# Refining a nanobody against a carboxypeptidase regulatory-like domain protein

A tryptophan on a helix, with several arginines nearby, marks this binding site. The target is a carboxypeptidase regulatory-like domain-containing protein from Bacteria candidate phyla, and the binder is a nanobody. Nothing here comes from measurement: structures and outcomes alike are predicted.

Target sequence: MTAKWARALAFCIAGLALASTATAEHEVFYRYVVLGYVKDVKGTPLRGVTVEVIREKTGFSYLAETDGEGFYVIVSRLGDESAGERLRVKAESQSTTIVARFDPQNHALERGTRLDFLGKKAVERPTWFASTLKRFLAR

Starting nanobody: QVQLVESGGGLVQPGGRLRLSCAASGFDFSIADMQWYRQSPGTERELVAAIDSLIGQKDYGDSVKGRFTISRDNAKTTVYLEMNSLKPEDTATYYCSAQLGRTQYWGRGTQVTVSS

In silico complex, binder last:
């Protein structure tokens, strides 16, 4: 009887700590950003293009339109459990698949990649993500 | 075969300038992002400057911002590093790098020594 009550009390304390952790994770760590530029084969920015990110696991999708520079930003909802998940990205008649690469234990850095479309080619530029996002946020 | 050949390194006094060149061949230069890295003995290789192929976005390491300028000439398939106000701390082997998707190619490097 005493051990049963002691376990119930410890569970309530652990539950409060998990709730606080979950709240912090919801605010910072439940997203994966896909951003980049859409241009025609001549390098001309394509404005008003719908770009779609589709989670292959669930079929759920996220949409954005390109601006006057052909730039788009899509914020998808991927938590820590989604590290390594396949995302299909569509722009106009093009489709490509990327992998959501991030360290699920790092809750300090934005998660995402840069994906650019040039004519019929899609080029992933993950090393440009952080600096491109910084430029966008400074606008 | 992919080739990246750096040139323009040498010995220069503090406050001096150098221009590095990297001649590229064996791949489609117009879709490659180009970078300069440097390494001193006993240190890890560090990014100095990068230029993308799509919008010409330029990124610099904090220690070289305002002193170094990266540029590219697609017609000559060449990337440049203009190095101004050189300091002894800039002494290193400088490497040209080409990024094609997830594949990265490296040159053999050129030595830059900044010494009085």

Numbering runs sequentially along each chain rather than by an antibody scheme. At the start, the binder's A50, D52, Q57 and D59 gather around that tryptophan, target W128. Each design adds substitutions to the running best, initially the starting nanobody, and they carry forward only if the prediction improves.

Design 1. D59→S in CDR2 comes with G101→N in CDR3. D59 rests against target W128 and hydrogen-bonds to S131, while G101 has no stable contact. For this pair, the model expects binding to fall. S59 still meets target W128 but loses the hydrogen bond, and N101 finds no partner, so the pair may give up an interaction for nothing in return.

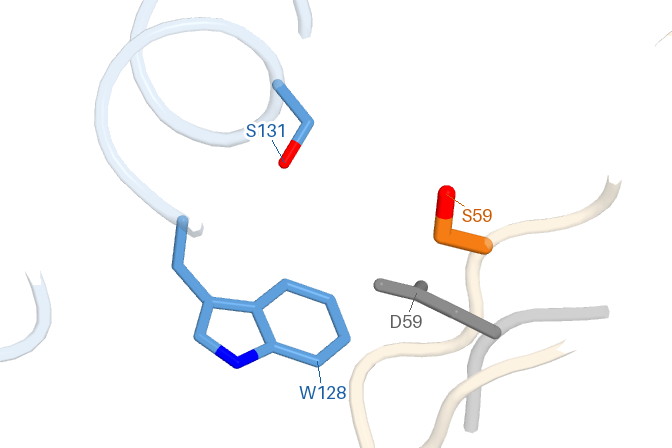
D59→S beside target W128 and S131, with the old side chain gray, the new one orange and target residues blue. These views use one predicted model apiece and draw its polar contacts as dashes; a bond that most other predictions lack is treated as absent in the text.

Design 2. D52→R and L54→T both alter CDR2. D52 forms a salt bridge with target R114 and touches W128; L54 lies against target K39, D116 and L118. We'd expect binding to be much weaker than the running best's. No reliable bound arrangement emerges. Reversing the charge beside target R114 is a plausible cause, though the smaller, polar threonine may contribute.

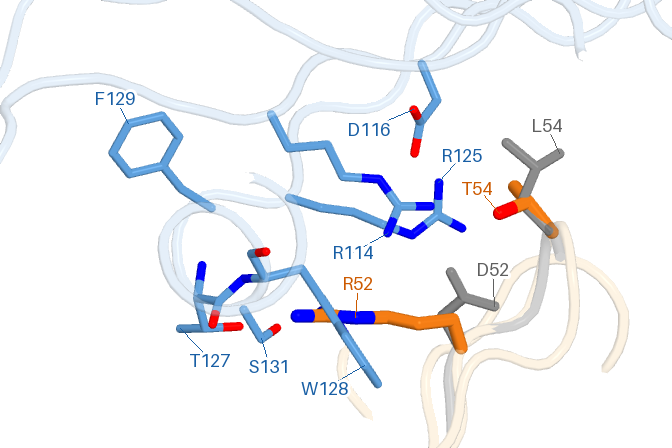
D52→R and L54→T, overlaid on the earlier pose, near target R114, D116 and W128.

Design 3. I31→V in CDR1 accompanies R102→Y in CDR3. I31 only grazes target R125, and R102 sits near the like charge of target R101. Predicted affinity rises above the running best, and both substitutions carry forward. V31 now meets target V123, while Y102 lies against target R101, E124 and P126 and hydrogen-bonds to E124. Binder D28 gains a salt bridge to target K121, and binder D33 settles against target W128. Trading repulsion for aromatic packing probably helps, but the two substitutions are not separated here.

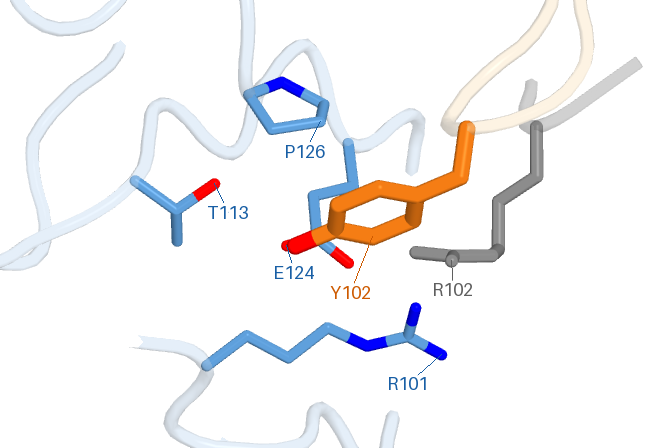
R102→Y among target R101, E124 and P126.

Design 4. V31→K and L54→Y enlarge two aliphatic residues. V31 touches target V123, and L54 at this stage spans target Y37, K39, D116 and L118. The predicted outcome for engagement of the target is a large loss. The nanobody cannot be placed with confidence, perhaps because one or both larger side chains crowd the interface.

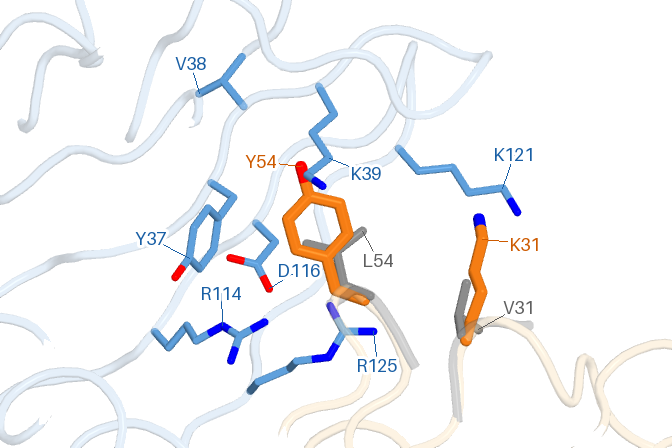
V31→K and L54→Y, overlaid on the earlier pose, near target Y37, K39, D116 and K121.

Design 5. S30→R and G101→W add bulk in CDR1 and CDR3. S30 brushes target K121, and G101 brushes target E124 and P126. The model expects binding to fall sharply. R30 has no lasting partner, W101 reaches target V123, and binder L54 gains a backbone hydrogen bond with target K39. However, D28 loses its salt bridge, and Y102 loses its packing against target R101 and its bond to E124. The added bulk seems to displace better interactions.

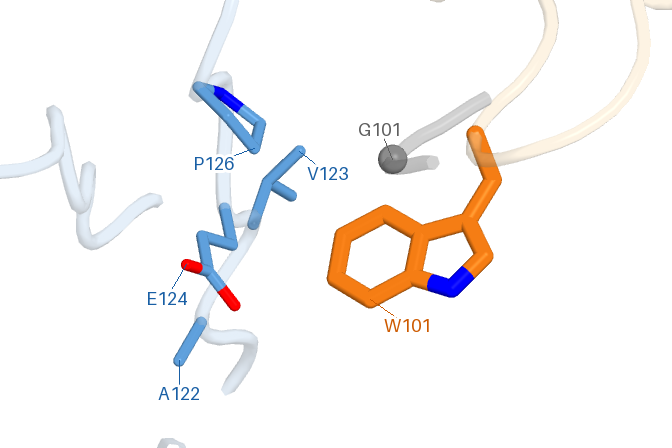
G101→W beside target V123, E124 and P126.

Design 6. D28→Y in CDR1 is paired with L54→S. D28 bridges to target K121, and L54 covers target Y37, K39, D116 and L118. We'd expect far weaker binding than the running best's. Y28 hardly reaches the lysine, while S54 hydrogen-bonds to target D116 and makes a backbone bond with K39. These bonds, which must compete with water, apparently cannot repay the lost salt bridge and packing.

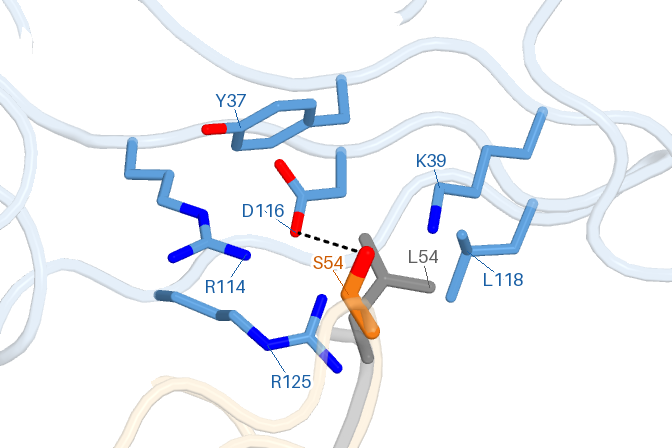
L54→S among target Y37, K39, D116 and L118.

Design 7. K58→T in CDR2 joins the reversion Y102→R. K58 skims target W128, while Y102 contacts target R101, E124 and P126. Computed affinity sinks below the running best. T58 remains marginal, R102 again approaches target R101, and binder D59 loses its bond to target S131. Exchanging the ring's contacts for charge repulsion is the likeliest cost.

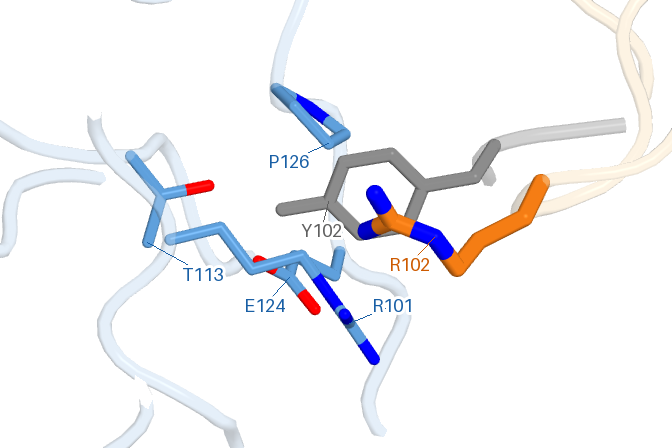
Y102→R near target R101, E124 and P126.

Design 8. D33→E in CDR1 and D52→G replace two aspartates. Both touch target W128, to which D33 also hydrogen-bonds, and they form salt bridges with target R125 and R114 respectively. The modelled outcome is a large loss of engagement. No trustworthy pose remains. Glycine cannot form a salt bridge, and glutamate may hold its charge too far out, so either could be responsible.

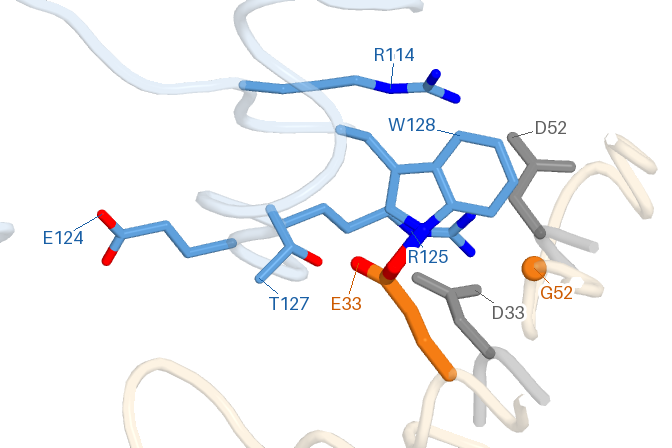
D33→E and D52→G beside target R114, R125 and W128.

Design 9. D33→N and G101→E remove one negative charge and add another. D33 engages target R125 and W128, whereas G101 only skirts target E124 and P126. The model expects binding to drop steeply. It finds no convincing placement. Asparagine lacks the charge to pair with an arginine, and the new glutamate might also be repelled by target E124.

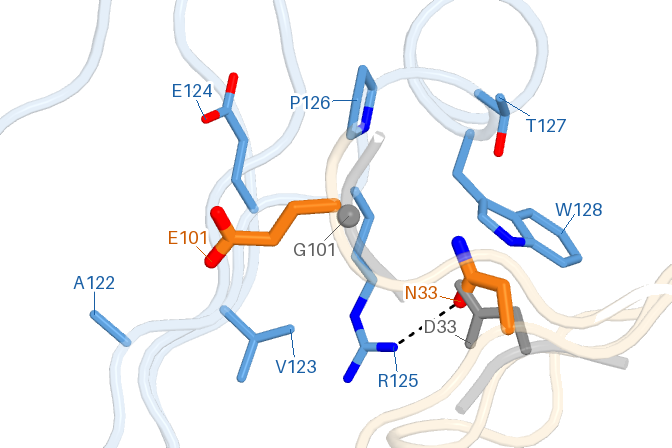
D33→N and G101→E near target E124, R125, P126 and W128.

Design 10. I51→V and L54→I reshape two CDR2 side chains. I51 scarcely meets target W128, and L54 rests on target Y37, K39, D116 and L118. We'd expect weaker binding than the running best's. I54 trades target Y37 for R125, and backbone hydrogen bonds link I54 with target K39 and V31 with target R125. These contacts do not clearly explain the decline.

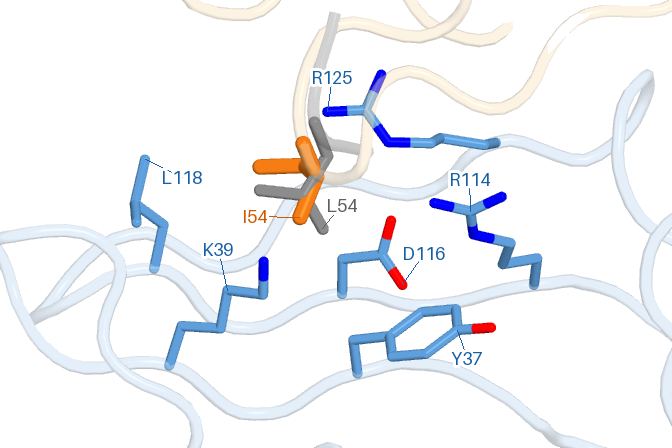
L54→I among target Y37, K39, D116, L118 and R125.

Design 11. Q57→M and K58→T change neighbours in CDR2. Q57 hydrogen-bonds to target R114, S131, T132 and R135 and leans on W128 and R135; K58 only grazes target W128. Predicted affinity climbs above the running best, and both substitutions carry forward. M57 lies along target W128, S131, T132 and R135, while T58 stays peripheral. Binder Q99 gains contact with target T127, though D59 loses its bond to target S131. Flexible, nonpolar methionine may suit this helix face by being cheaper to bury than glutamine, but T58 could contribute.

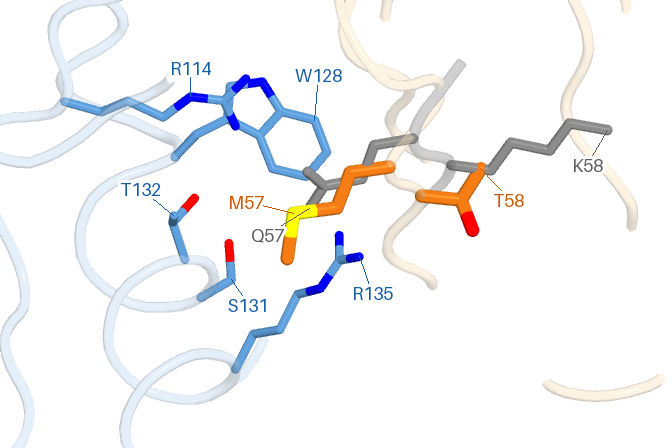
Q57→M and K58→T beside target W128, S131, T132 and R135.

Design 12. I55→V in CDR2 comes with Q104→L in CDR3. I55 touches target Y37, and Q104 has no stable contact. The computed outcome is a large loss of engagement. V55 still meets the tyrosine and L104 remains unengaged, while binder Q99 parts from target T127. Such modest changes leave the size of the loss unexplained.

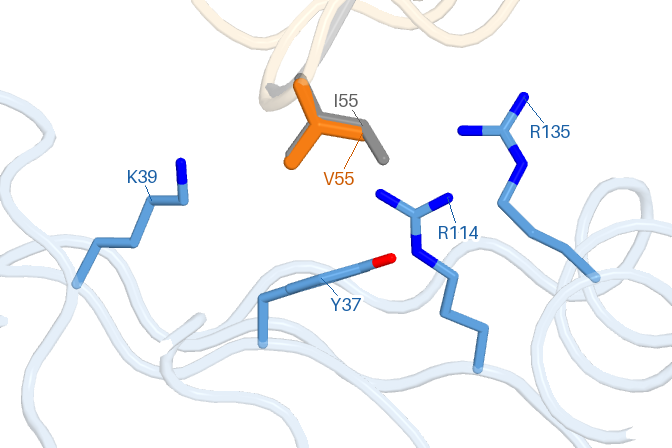
I55→V near target Y37, K39, R114 and R135.

Design 13. I51→L accompanies L54→D. I51 lightly touches target W128, and L54 covers target Y37, K39, D116 and L118. The model expects binding to fall. D54 forms salt bridges with target K39 and R114, and V31 gains a backbone bond with target R125. Yet the aspartate sits near negatively charged target D116 and abandons Y37 and L118, which may outweigh those gains.

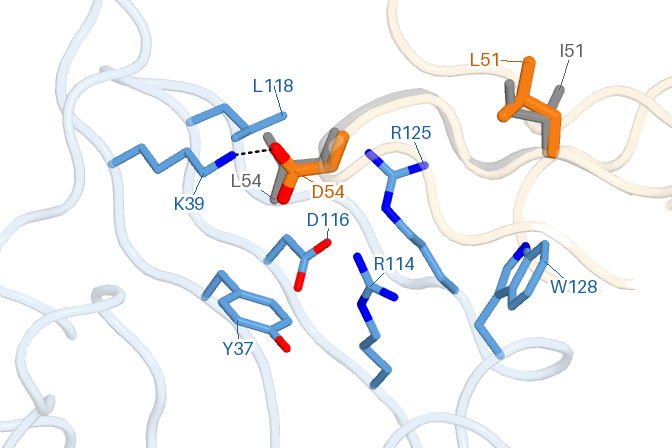
I51→L and L54→D near target K39, R114, D116 and W128.

Design 14. D28→G is combined with I51→V. D28 pairs with target K121, while I51 hardly reaches target W128. We'd expect binding to be weaker than the running best's. G28 holds no contact, V51 stays marginal, and binder V31 leaves target V123. The missing salt bridge may have been steadying CDR1.

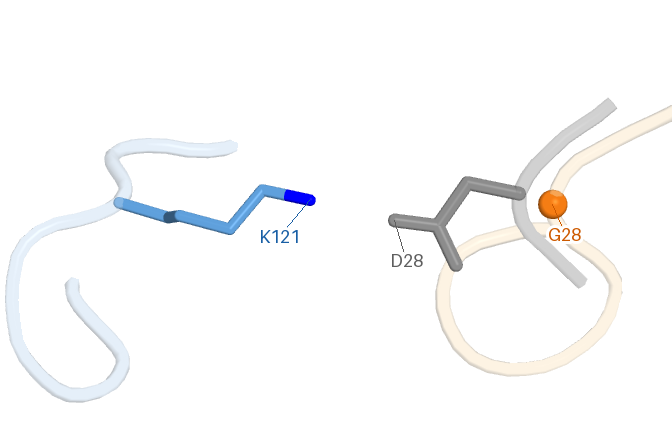
D28→G beside target K121.

Design 15. V31→T adds a hydroxyl and Y102→F removes one. V31 touches target V123, and Y102 packs against target R101, E124 and P126, hydrogen-bonding to E124. Predicted affinity sinks far below the running best. F102 keeps the packing without the bond, and T31 merely brushes target R125. The binder's D28 and Q99 also release target K121 and T127. Either substitution might have loosened the fit.

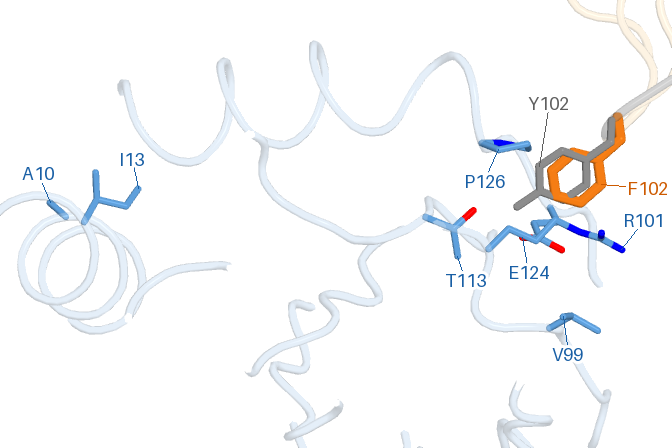
Y102→F among target R101, E124 and P126.

Design 16. L54→I and Y102→R now come together. L54 contacts target Y37, K39, D116 and L118, and Y102 contacts target R101, E124 and P126. The predicted outcome is a large loss of engagement. I54 trades target L118 for R125 and adds a backbone bond with K39, while R102 bridges to target E124 but nears R101. Despite new contacts elsewhere, binder V31, D33 and Q99 lose their packing against target V123, W128 and T127. Repulsion and disturbed packing probably both contribute.

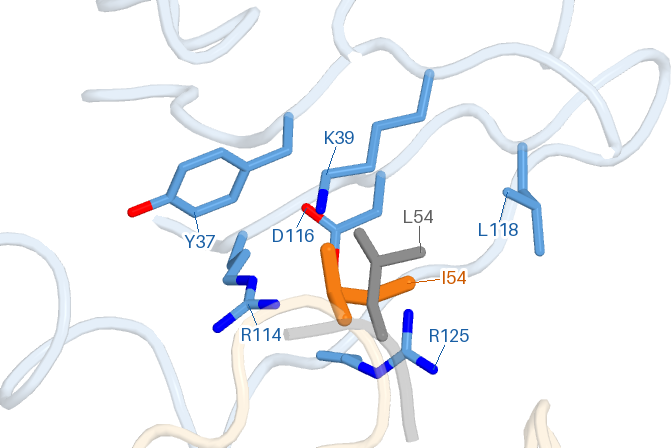
L54→I near target Y37, K39, D116, L118 and R125.

The overall best is design 11, which carries I31→V, Q57→M, K58→T and R102→Y. It has a confidently modelled interface and is predicted to bind far better than the start.

Final nanobody: QVQLVESGGGLVQPGGRLRLSCAASGFDFSVADMQWYRQSPGTERELVAAIDSLIGMTDYGDSVKGRFTISRDNAKTTVYLEMNSLKPEDTATYYCSAQLGYTQYWGRGTQVTVSS

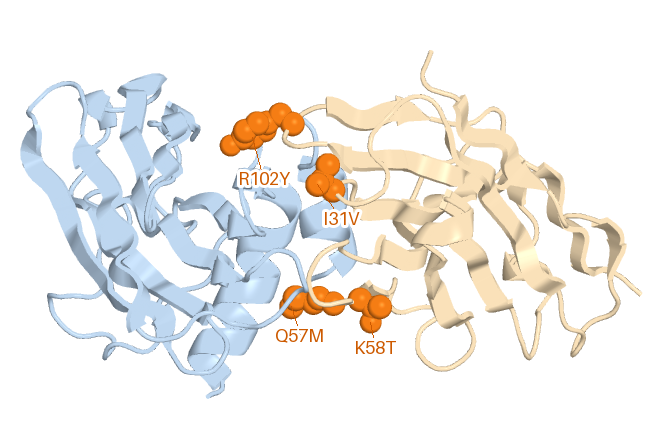
The final complex, with the target pale blue, the binder pale orange and side chains that differ from the start as orange spheres.

The predictions favor a binder that surrounds target W128 and answers nearby positive charges with aspartates: D28 for target K121, D33 for target R125 and D52 for target R114. They favor nonpolar packing from V31 on target V123, L54 and I55 on the strands around target Y37, and M57 along the helix. At binder position 102 they prefer tyrosine, which offers both a ring and a hydrogen bond to target E124.

Because substitutions come in pairs, these individual preferences are inferences. The predictions argue against altering those three aspartates, placing arginine beside target R101, adding bulk at binder positions 30 and 101 together, or replacing L54, even when the replacement brings new hydrogen bonds or salt bridges.